# A binder for a bacterial prolyl isomerase, one question at a time

The target is a peptidyl-prolyl cis-trans isomerase from Chromatiales, an enzyme of the kind that speeds the slow flipping of peptide bonds before proline. The sequence shown may be one domain of it.

Target sequence: MQIEKNVVARLNYVLKDDDGAIIDATQTRVFEYIHGFGNLIPALENQLSGKKEGDRCQITIEPEDAYGLHDETAVIKVPRSRFDPAVELVEGNMVETLGPEGRIEMLILSVDGDEVTVDLNHPLAGLRLHFDVEVGGLRMGHPDEIKHGRVHPGGHHLMVGDSTYMGDWEGGPEVDSTKEQGETRG

The binder is a small protein of 68 residues, and this is the first template: MKKRNVSEEDLELLEKKLKDAEIEVVQAFPFQGKISLYVQYRDKNGRWVAFFEVDGDEVTLKQERPRR

Predicted complex (target, then binder):
């Protein structure tokens, strides 16, 4: 069996920056995806096409195709009063704050009296990413996985045949903490 | 949409999560054993970059920032 549309592939990967520092790795975790449905960026999915169990590939992803370029306009100055007085503000730490759209995380770049400089970019923004991928087990996707273009999470405990009965697999309750939209359609 | 590298199912979850927004970019890639979604969108309050984690049939916001 080789990786092609409708095949579920288990991947083992290591992610490094330009200095070779390990940023992420599957290690003992299971990562699976179903091929041909856009679950991975094209640069990675295209490299995996036709691969078999035990095959390896390496792919370099430019920042604009990953976590984005670092946007200097997302580095802003915020008064100290915007933070919980009990929270210690330390350069290099992430802190949470209430933004217009809900809670967001920010990197503290400096603290200068009452002025806190924070970075709203993703911590990996601007990094070129180096994936080293090994193909693990392969299987055909279940009809429901192929219909939705997704692997089922964790437990792999599908509701018996009833999913075809209801059409789409329903997710849990909608949670919209990013905005005050009022209503969520399910 | 300018870029759309995401499954149809995950895009539907984002559309429900980001009701009344115009999603401009979605890119999916592996991170910490899950699918991570890089999203650029526009709504009545401005333009945004957001990162979501896909966990089962849910998407969870991890970071969000304004953009121009």
């Amino acid at each position: 069996m080789q990786i092609e549309k409708n095949v579920v592939a288990r991947l083992n990967y290591v992610l490094k920056d330009d200095d070779g520092a390990i940023i992420d790795a599957t290690q003992t975790r299971v990562f699976e995806y179903i091929h041909g449905f856009g679950n991975l960026i094209p640069a990675l999915e295209n490299q995996l096409s036709g691969k078999k169990e035990g095959d390896r590939c390496q792919i370099t992803i430019e920042p604009e195709d990953a976590y984005g370029l670092h946007d200097e306009t997302a580095v802003i100055k915020v008064p100290r009063s915007r933070f919980d007085p009990a929270v210690e503000l330390v350069e290099g730490n992430m802190v949470e704050t209430l933004g217009p759209e809900g809670r967001i995380e920010m990197l503290i770049l400096s603290v200068d009296g009452d002025e806190v400089t924070v970075d709203l970019n993703h911590p990996l923004a601007g990094l070129r990413l180096h994936f080293d991928v090994e193909v693990g087990g392969l299987r055909m996707g279940h009809p429901d996985e192929i219909k939705h273009g997704r692997v089922h999470p964790g437990g792999h405990h599908l509701m018996v045949g009833d999913s075809t009965y209801m059409g789409d697999w329903e997710g849990g309750p909608e949670v919209d903490s990013t905005k005050e939209q009022g209503e969520t359609r399910g | 949409m300018k870029k759309r590298n995401v499954s149809e199912e995950d895009l539907e979850l984002l559309e429900k999560k980001l009701k009344d927004a115009e999603i401009e970019v979605v890119q999916a890639f592996p991170f910490q054993g899950k699918i991570s979604l890089y999203v650029q969108y526009r709504d009545k309050n401005g333009r945004w970059v957001a990162f979501f984690e896909v966990d089962g049939d849910e998407v969870t916001l991890k970071q969000e920032r304004p953009r121009r």

Structures and outcomes here are computed, not measured, and any of them may be mistaken.

Where does the binder sit? On the target, the site gathers loops around Phe37 to Ile41, Glu64 to Asp71, Pro100 and Glu101, and Leu120 to Ala125, with Arg150 at one edge. It mixes greasy and aromatic surface with scattered charges. The binder's strand 2 runs along Asn39 and Ile41, where its Ala28 pairs backbone to backbone with Ile41. Its Glu9, Asp10 and Asp57 form salt bridges with the target's Arg150, its Lys3 with Asp65, and its Arg65 with Asp71.

Each mutant below changes the best design so far, which we call the template.

## 1. Glu8 to Arg and Lys16 to Gly

Both residues lie on the binder's helix 1, and neither has a lasting contact with the target. Does it matter what stands there? Predicted binding is unchanged, and the template stays. Arg8 only grazes the target's His148, and Gly16 touches nothing. Positions this far from the partner probably have little to offer it.

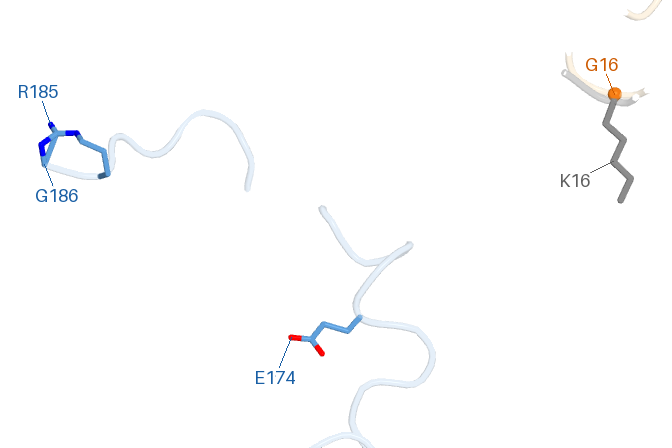
Lys16 to Gly, with the old side chain in gray, the new residue in orange and the target's Glu174, Arg185 and Gly186 in blue. Dashes in these pictures mark polar contacts in a single prediction; the description keeps to bonds found in a majority of the models.

## 2. Tyr41 to Glu

Tyr41, on strand 3 of the binder, makes no lasting contact either. Can an acid replace it freely? Here predicted binding is reduced, so the template is kept. The model finds no reliable placement for the mutant, which leaves no new contacts to read. The old contacts don't explain the loss.

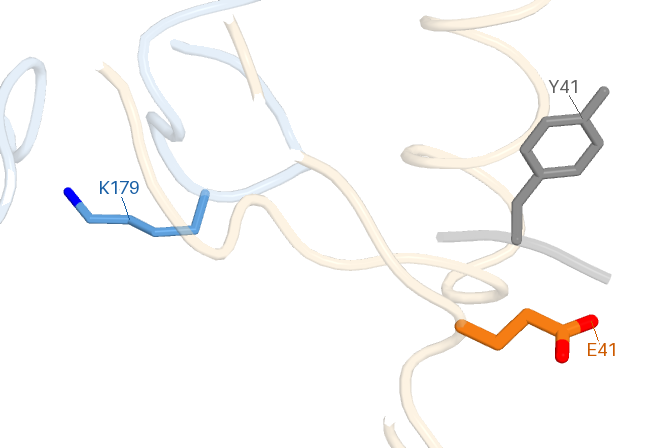
Tyr41 to Glu, with the target's Lys179.

## 3. Phe29 to Trp and Lys34 to Leu

Phe29, on strand 2, lies against the target's Ile41, Ala66 and Tyr67, while Lys34 on strand 3 lightly meets Phe31 of the target. Would a bigger ring and a greasier neighbor grip better? The modelled interface deteriorates, and the template stands. The mutant has no dependable pose. Trp may simply be too large for this spot, though the two mutations can't be separated.

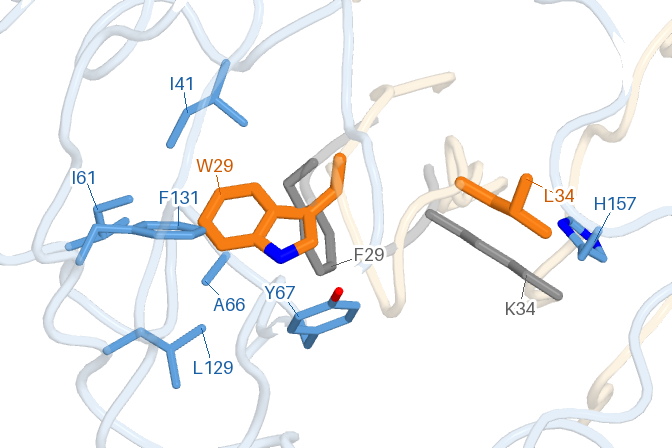
Phe29 to Trp and Lys34 to Leu, with target residues including Ile41, Ala66 and Tyr67.

## 4. Lys16 to Arg and Glu64 to Leu

Lys16 still faces no target residue. Glu64, on strand 5 of the binder, skims the target's Glu101 and Ile104. What happens if this acid becomes greasy? Computed binding goes neither up nor down, and the template remains. Arg16 finds no partner, and Leu64 now rests against Glu101. A greasy chain beside a charged one probably gains little.

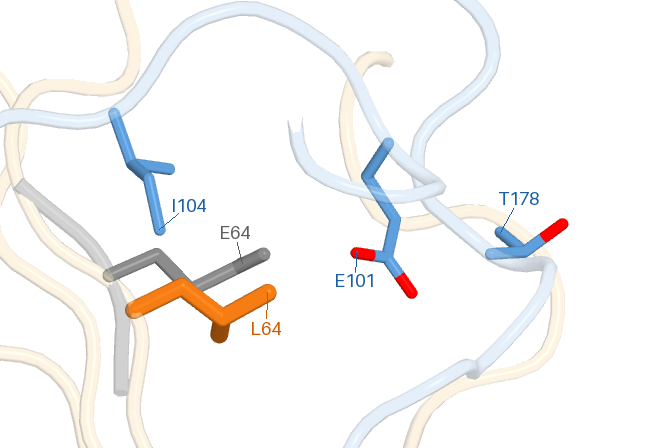
Glu64 to Leu, with the target's Glu101, Ile104 and Thr178.

## 5. Phe29 to Ser and Glu64 to Ala

Here are the same two strand positions again, with Phe29 against Ile41, Ala66 and Tyr67, and Glu64 skimming Glu101 and Ile104. What if both side chains shrink? The pair is expected to enhance affinity by a large margin, and this mutant becomes the new template. Ser29 keeps contact with Ile41 and Tyr67 and adds a hydrogen bond to Tyr67, while Ala64 settles against Pro100 and Ile104. Nearby, the binder's Asn5 gains a hydrogen bond to the backbone of Gly38. A small polar residue likely suits the tyrosine's hydroxyl, but the credit can't be divided between the two mutations.

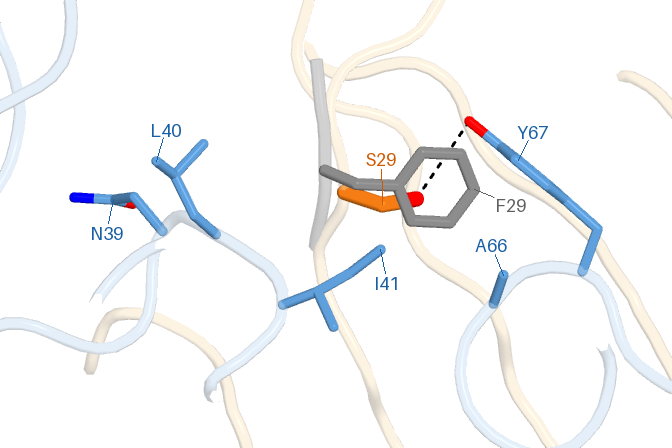
Phe29 to Ser, with the target's Asn39, Leu40, Ile41, Ala66 and Tyr67.

## 6. Ser36 to Gln and Leu61 to Met

Ser36, on strand 3, has only slight contact with the target's Tyr67. Leu61, on strand 5, lies against Glu101, Gly102 and Ile104. Can longer side chains do more? Predicted binding is improved, and the template now carries both mutations. Gln36 forms a hydrogen bond with His122, and Met61 covers Pro100, Glu101 and Ile104. The longer polar chain probably helps by reaching a polar partner, though Met61 may share the credit.

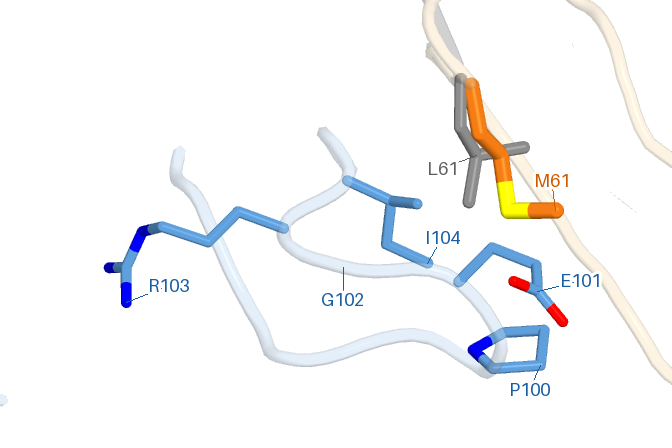
Leu61 to Met, with the target's Pro100, Glu101, Gly102, Arg103 and Ile104.

## 7. Gln27 to Ala and Gly33 to Val

Gln27, on strand 2, hydrogen-bonds to the backbone of the target's Asp65 and Ala66. Gly33, in the loop that follows, uses its own backbone to bond with Tyr13. How much rests on these two? A great deal, it seems: computed binding goes down sharply, and the template is unchanged. No trustworthy pose emerges. Ala27 can't make the side-chain hydrogen bonds of Gln, which may be part of the cost, and Val33 adds bulk where there was none.

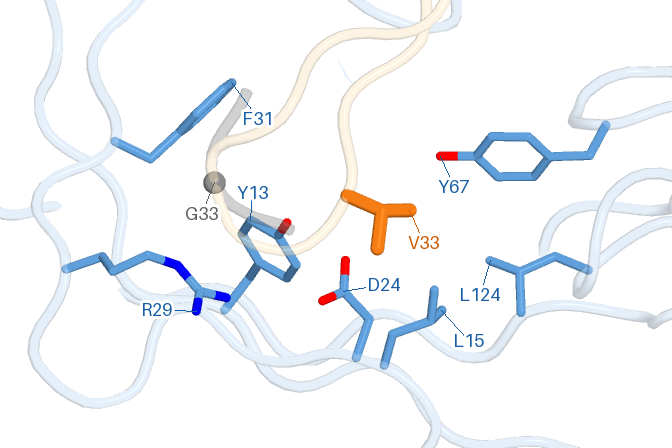
Gly33 to Val, laid onto the earlier design's pose, with target residues including Tyr13, Asp24 and Phe31.

## 8. Ile35 to Asp

Ile35, on strand 3 of the binder, nestles against the target's Phe31 and Asn39. Could a charge serve in its place? This single mutation is expected to reduce affinity greatly, so the template holds. The model can't place the mutant with confidence. The likely reason is that a charged side chain is a poor neighbor for the aromatic ring of Phe31.

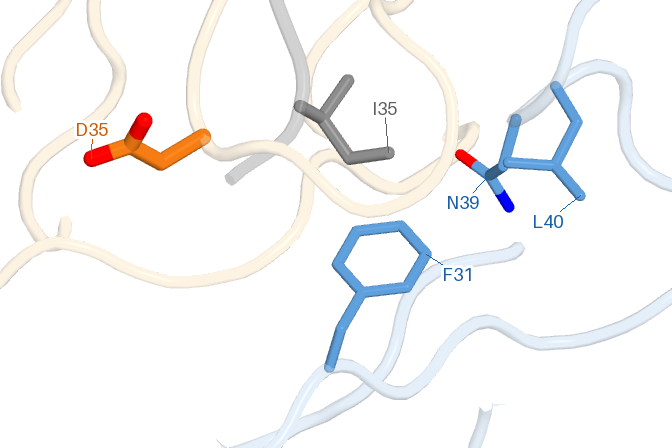
Ile35 to Asp, laid onto the earlier design's pose, with the target's Phe31, Asn39 and Leu40.

## 9. Glu9 to Val and Phe31 to Ile

Glu9, on helix 1, hydrogen-bonds to the target's His148 and forms a salt bridge with Arg150. The binder's own Phe31, on strand 2, lies against Asp24, Tyr67, His122 and Leu124. Can greasy, branched residues stand in for both? The modelled interface deteriorates, and the template stays. Val9 still touches His148 and Arg150 but has no charge to offer, and Ile31 meets its neighbors only lightly. Losing the acid and the aromatic ring may both hurt; the mutant can't say which matters more.

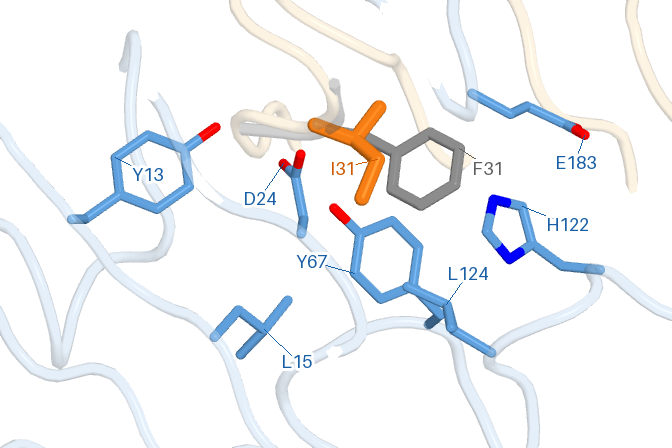
Phe31 to Ile, with target residues including Asp24, Tyr67, His122 and Leu124.

## 10. Ala64 to Asp

The template's Ala64 sits against the target's Pro100. What does one acid do here, with nothing else changed? Predicted binding is much reduced, and the template keeps its Ala. Asp64 has only faint contact with Pro100 and Ile104, and the binder's Leu18 loses its hold on Glu101. A negative charge probably gains nothing from greasy neighbors, with acidic Glu101 close by.

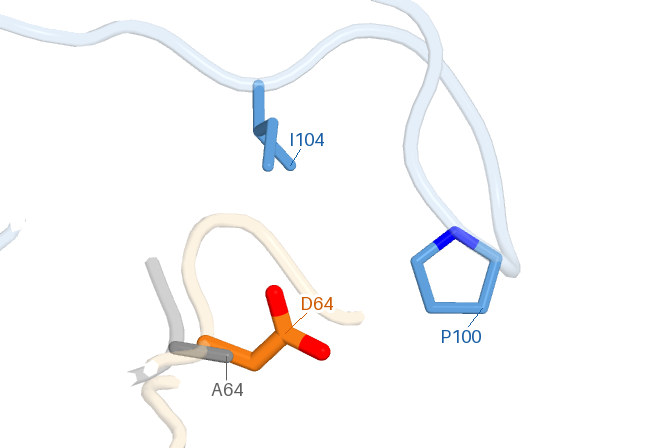
Ala64 to Asp, with the target's Pro100 and Ile104.

## 11. Ala28 to Glu and Trp48 to Phe

Ala28, on strand 2, rests against the target's Asn39 and pairs backbone to backbone with Ile41. Trp48, on strand 4, covers Pro100. Is there room for a long acid, and will a smaller ring do? Computed binding goes down by a wide margin, leaving the template as it was. The pose is too uncertain to show new contacts. Glu28 may be too large and too charged for a tight strand contact, but Phe48 may also contribute.

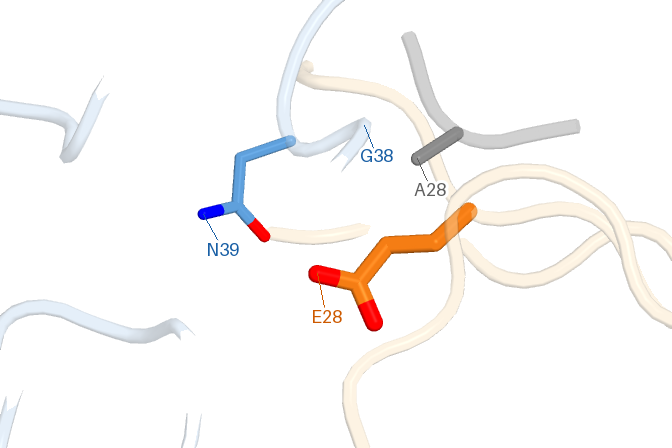
Ala28 to Glu, with the target's Gly38 and Asn39.

## 12. Trp48 to Leu and Gln63 to Arg

Trp48 is against Pro100 again, and Gln63, on strand 5, lies on the target's His122. What if the ring goes and a positive charge arrives? The pair is expected to reduce affinity severely, and the template is retained. Leu48 finds no lasting contact, Arg63 moves to Pro123, and the whole binder shifts. Asn5 loses its bond to Gly38, and Glu9 its salt bridge with Arg150. Leu probably can't cover the proline as the broad Trp ring does, though Arg63 could equally have driven the shift.

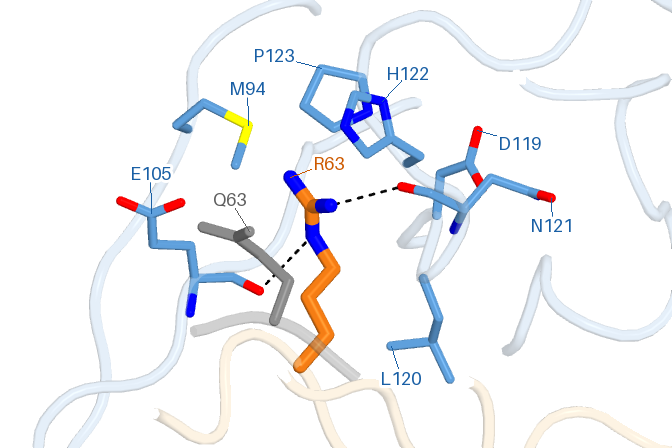
Gln63 to Arg, with the old binder laid onto the new pose and target residues including His122 and Pro123.

## 13. Lys17 to Phe and Gln63 to Asn

Lys17, at the end of helix 1, just reaches the target's Glu101, and Gln63 lies on His122. Do a ring and a shorter amide improve matters? Predicted binding is reduced, and the template carries on. Yet the contacts look respectable: Phe17 leans on Glu101, while Asn63 keeps His122 and hydrogen-bonds to the backbone of Glu105. One plausible cost is the lost positive charge beside Glu101; otherwise the contacts don't account for the result.

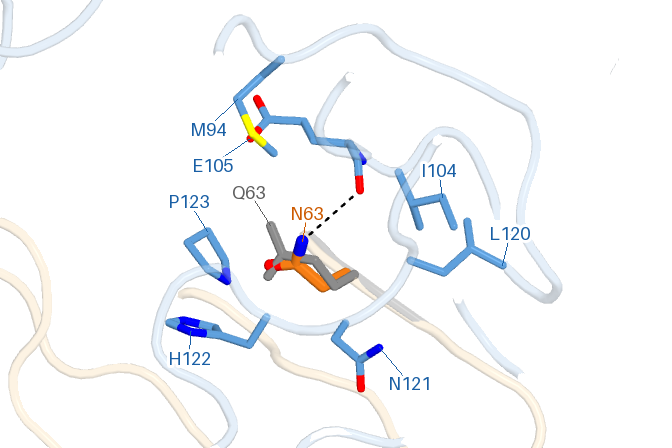
Gln63 to Asn, with target residues including Glu105, Asn121 and His122.

## 14. Phe51 to Trp

Phe51, on strand 4 of the binder, lies against the target's Tyr67 and His122. Would a larger ring that can also hydrogen-bond do better? The modelled interface improves, and this mutant is the new template. Trp51 hydrogen-bonds to the backbone of Tyr67 and rests on Asn121 and His122. Gln27 gives up its bonds to the backbone of Asp65 and Ala66, yet the balance is favorable. Trp likely gains by joining aromatic surface to a polar group, and here no other mutation shares the credit.

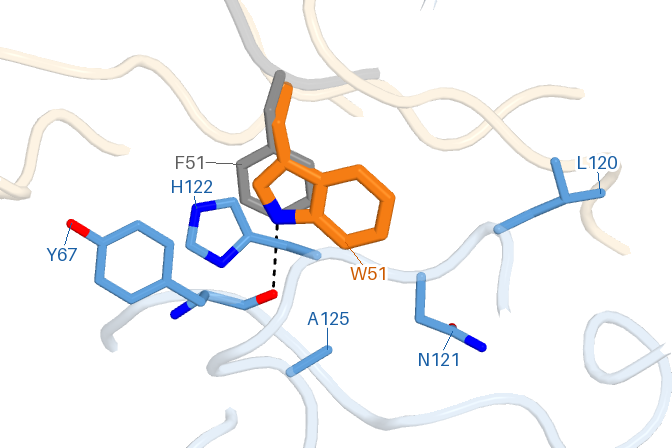
Phe51 to Trp, with the target's Tyr67, Leu120, Asn121, His122 and Ala125.

## 15. Ile35 to His

Ile35 still nestles against the target's Phe31 and Asn39. Asp failed to replace it, but might a ring succeed? It doesn't: computed binding goes down heavily, and the template keeps Ile. Again the model offers no dependable pose. His has a ring, but it is polar, and this spot seems to want a greasy side chain.

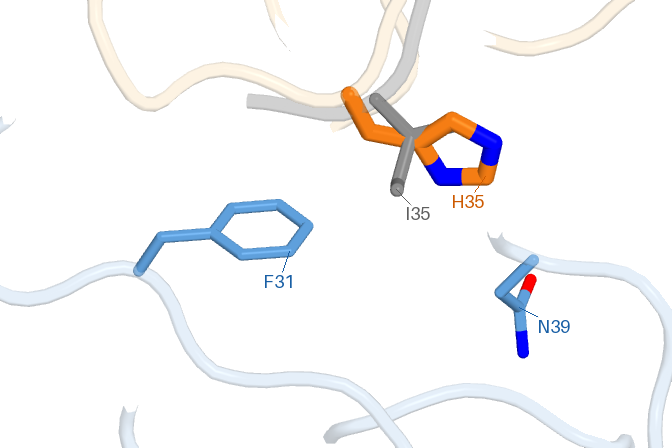
Ile35 to His, laid onto the earlier design's pose, with the target's Phe31 and Asn39.

## 16. Leu13 to Asn and Lys19 to Pro

Leu13, on helix 1, only skims the target's Arg150, and Lys19, in the loop after the helix, touches nothing. Are such quiet positions safe to change? Predicted binding is much reduced, and the template is kept. The two sites look the same as before, with Asn13 near Arg150 and Pro19 free. The losses lie elsewhere: Leu18 leaves Glu101, and Trp48 leaves Pro100. Proline restricts the backbone, which may disturb the binder's own shape, but the direct contacts don't settle it.

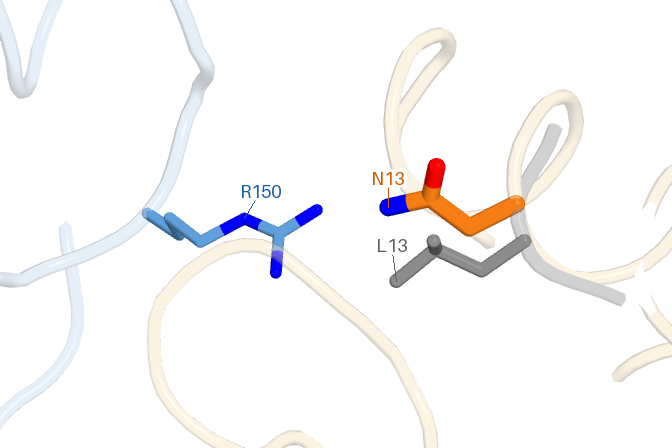
Leu13 to Asn, with the target's Arg150.

## 17. Phe31 to Asn and Gln32 to Tyr

The binder's Phe31 lies among the target's Asp24, Tyr67, His122 and Leu124, and the backbone of Gln32 bonds with Asp24. Can a small polar residue and a new ring next door trade roles? The modelled interface deteriorates badly, so the template stands. No reliable contacts can be read. Asn is probably too small and polar to replace the Phe ring, although Tyr32 may add to the damage.

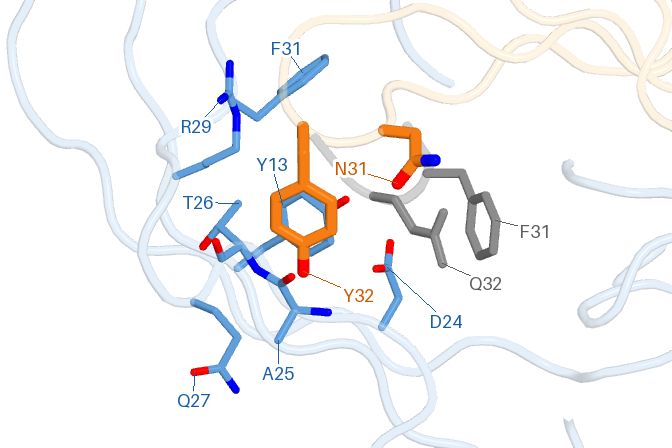
Phe31 to Asn and Gln32 to Tyr, laid onto the earlier design's pose, with target residues including Tyr13, Asp24 and Phe31.

## 18. Ala28 to Gly and Tyr41 to Glu

Ala28 holds its place beside Asn39 and Ile41, and Tyr41 now lightly meets Pro100. If Glu is too much at position 28, is less than Ala better? The pair is expected to reduce affinity strongly, and the template is unchanged. The pose is again unreliable. Gly lacks the small side chain that meets Asn39 and loosens the strand, which may hurt, while Glu41 already lowered predicted binding on its own in the first template.

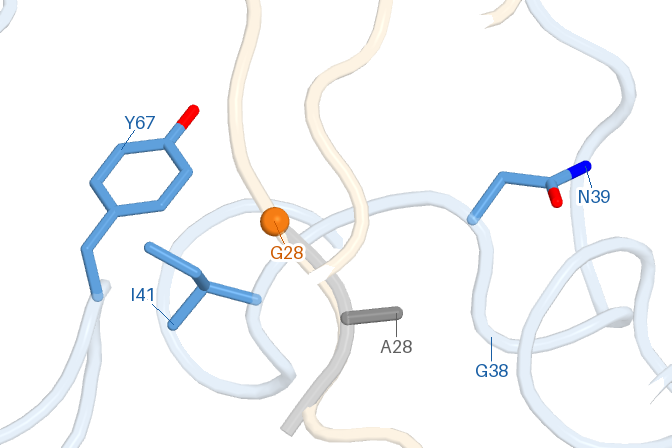
Ala28 to Gly, with the target's Gly38, Asn39, Ile41 and Tyr67.

## What this target wants from a binder

The best design is the mutant that brought in Trp51, which also carries Ser29, Gln36, Met61 and Ala64. Its predicted binding is far better than that of the starting design.

Final sequence: MKKRNVSEEDLELLEKKLKDAEIEVVQASPFQGKIQLYVQYRDKNGRWVAWFEVDGDEVTMKQARPRR

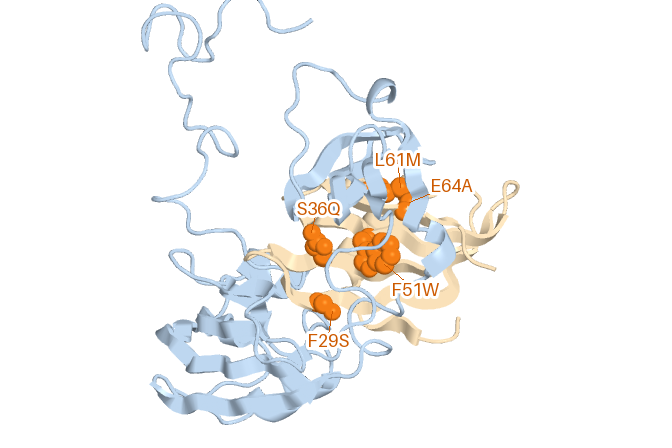
The whole final complex, target pale blue and binder pale orange, with the side chains that differ from the start as orange spheres.

What do the predictions favor? First, greasy and aromatic side chains at the core. Ile35 against the target's Phe31 is the clearest case, since Asp and His each fail there alone. Trp51 over Tyr67, Asn121 and His122 is the clearest gain. Phe31 and Trp48 also look important, though every replacement came with a second mutation.

Second, small residues where the strands run close. Ala64 beside Pro100 is favored over Asp, a single change. Ala28 seems to suit its place better than Glu or Gly, and Ser29 better than Trp, but those comparisons involve paired mutations.

Third, charges matched to their partners. The final model sets acids Glu9, Asp10 and Asp57 around the target's Arg150, and bases Lys3, Lys62 and Arg65 beside Asp65, Glu105 and Asp71. Only Glu9 was tested, and not alone. Polar reach may help too, as with Gln36 and His122.

What should be avoided? Acids at positions 35, 41 and 64, and, more tentatively, changes at Gln27, Gly33 and Gln63 or a proline at position 19. Position 16 appears tolerant. A residue that touches nothing is not always free to change, as Tyr41 shows: it may matter in ways the contacts don't reveal.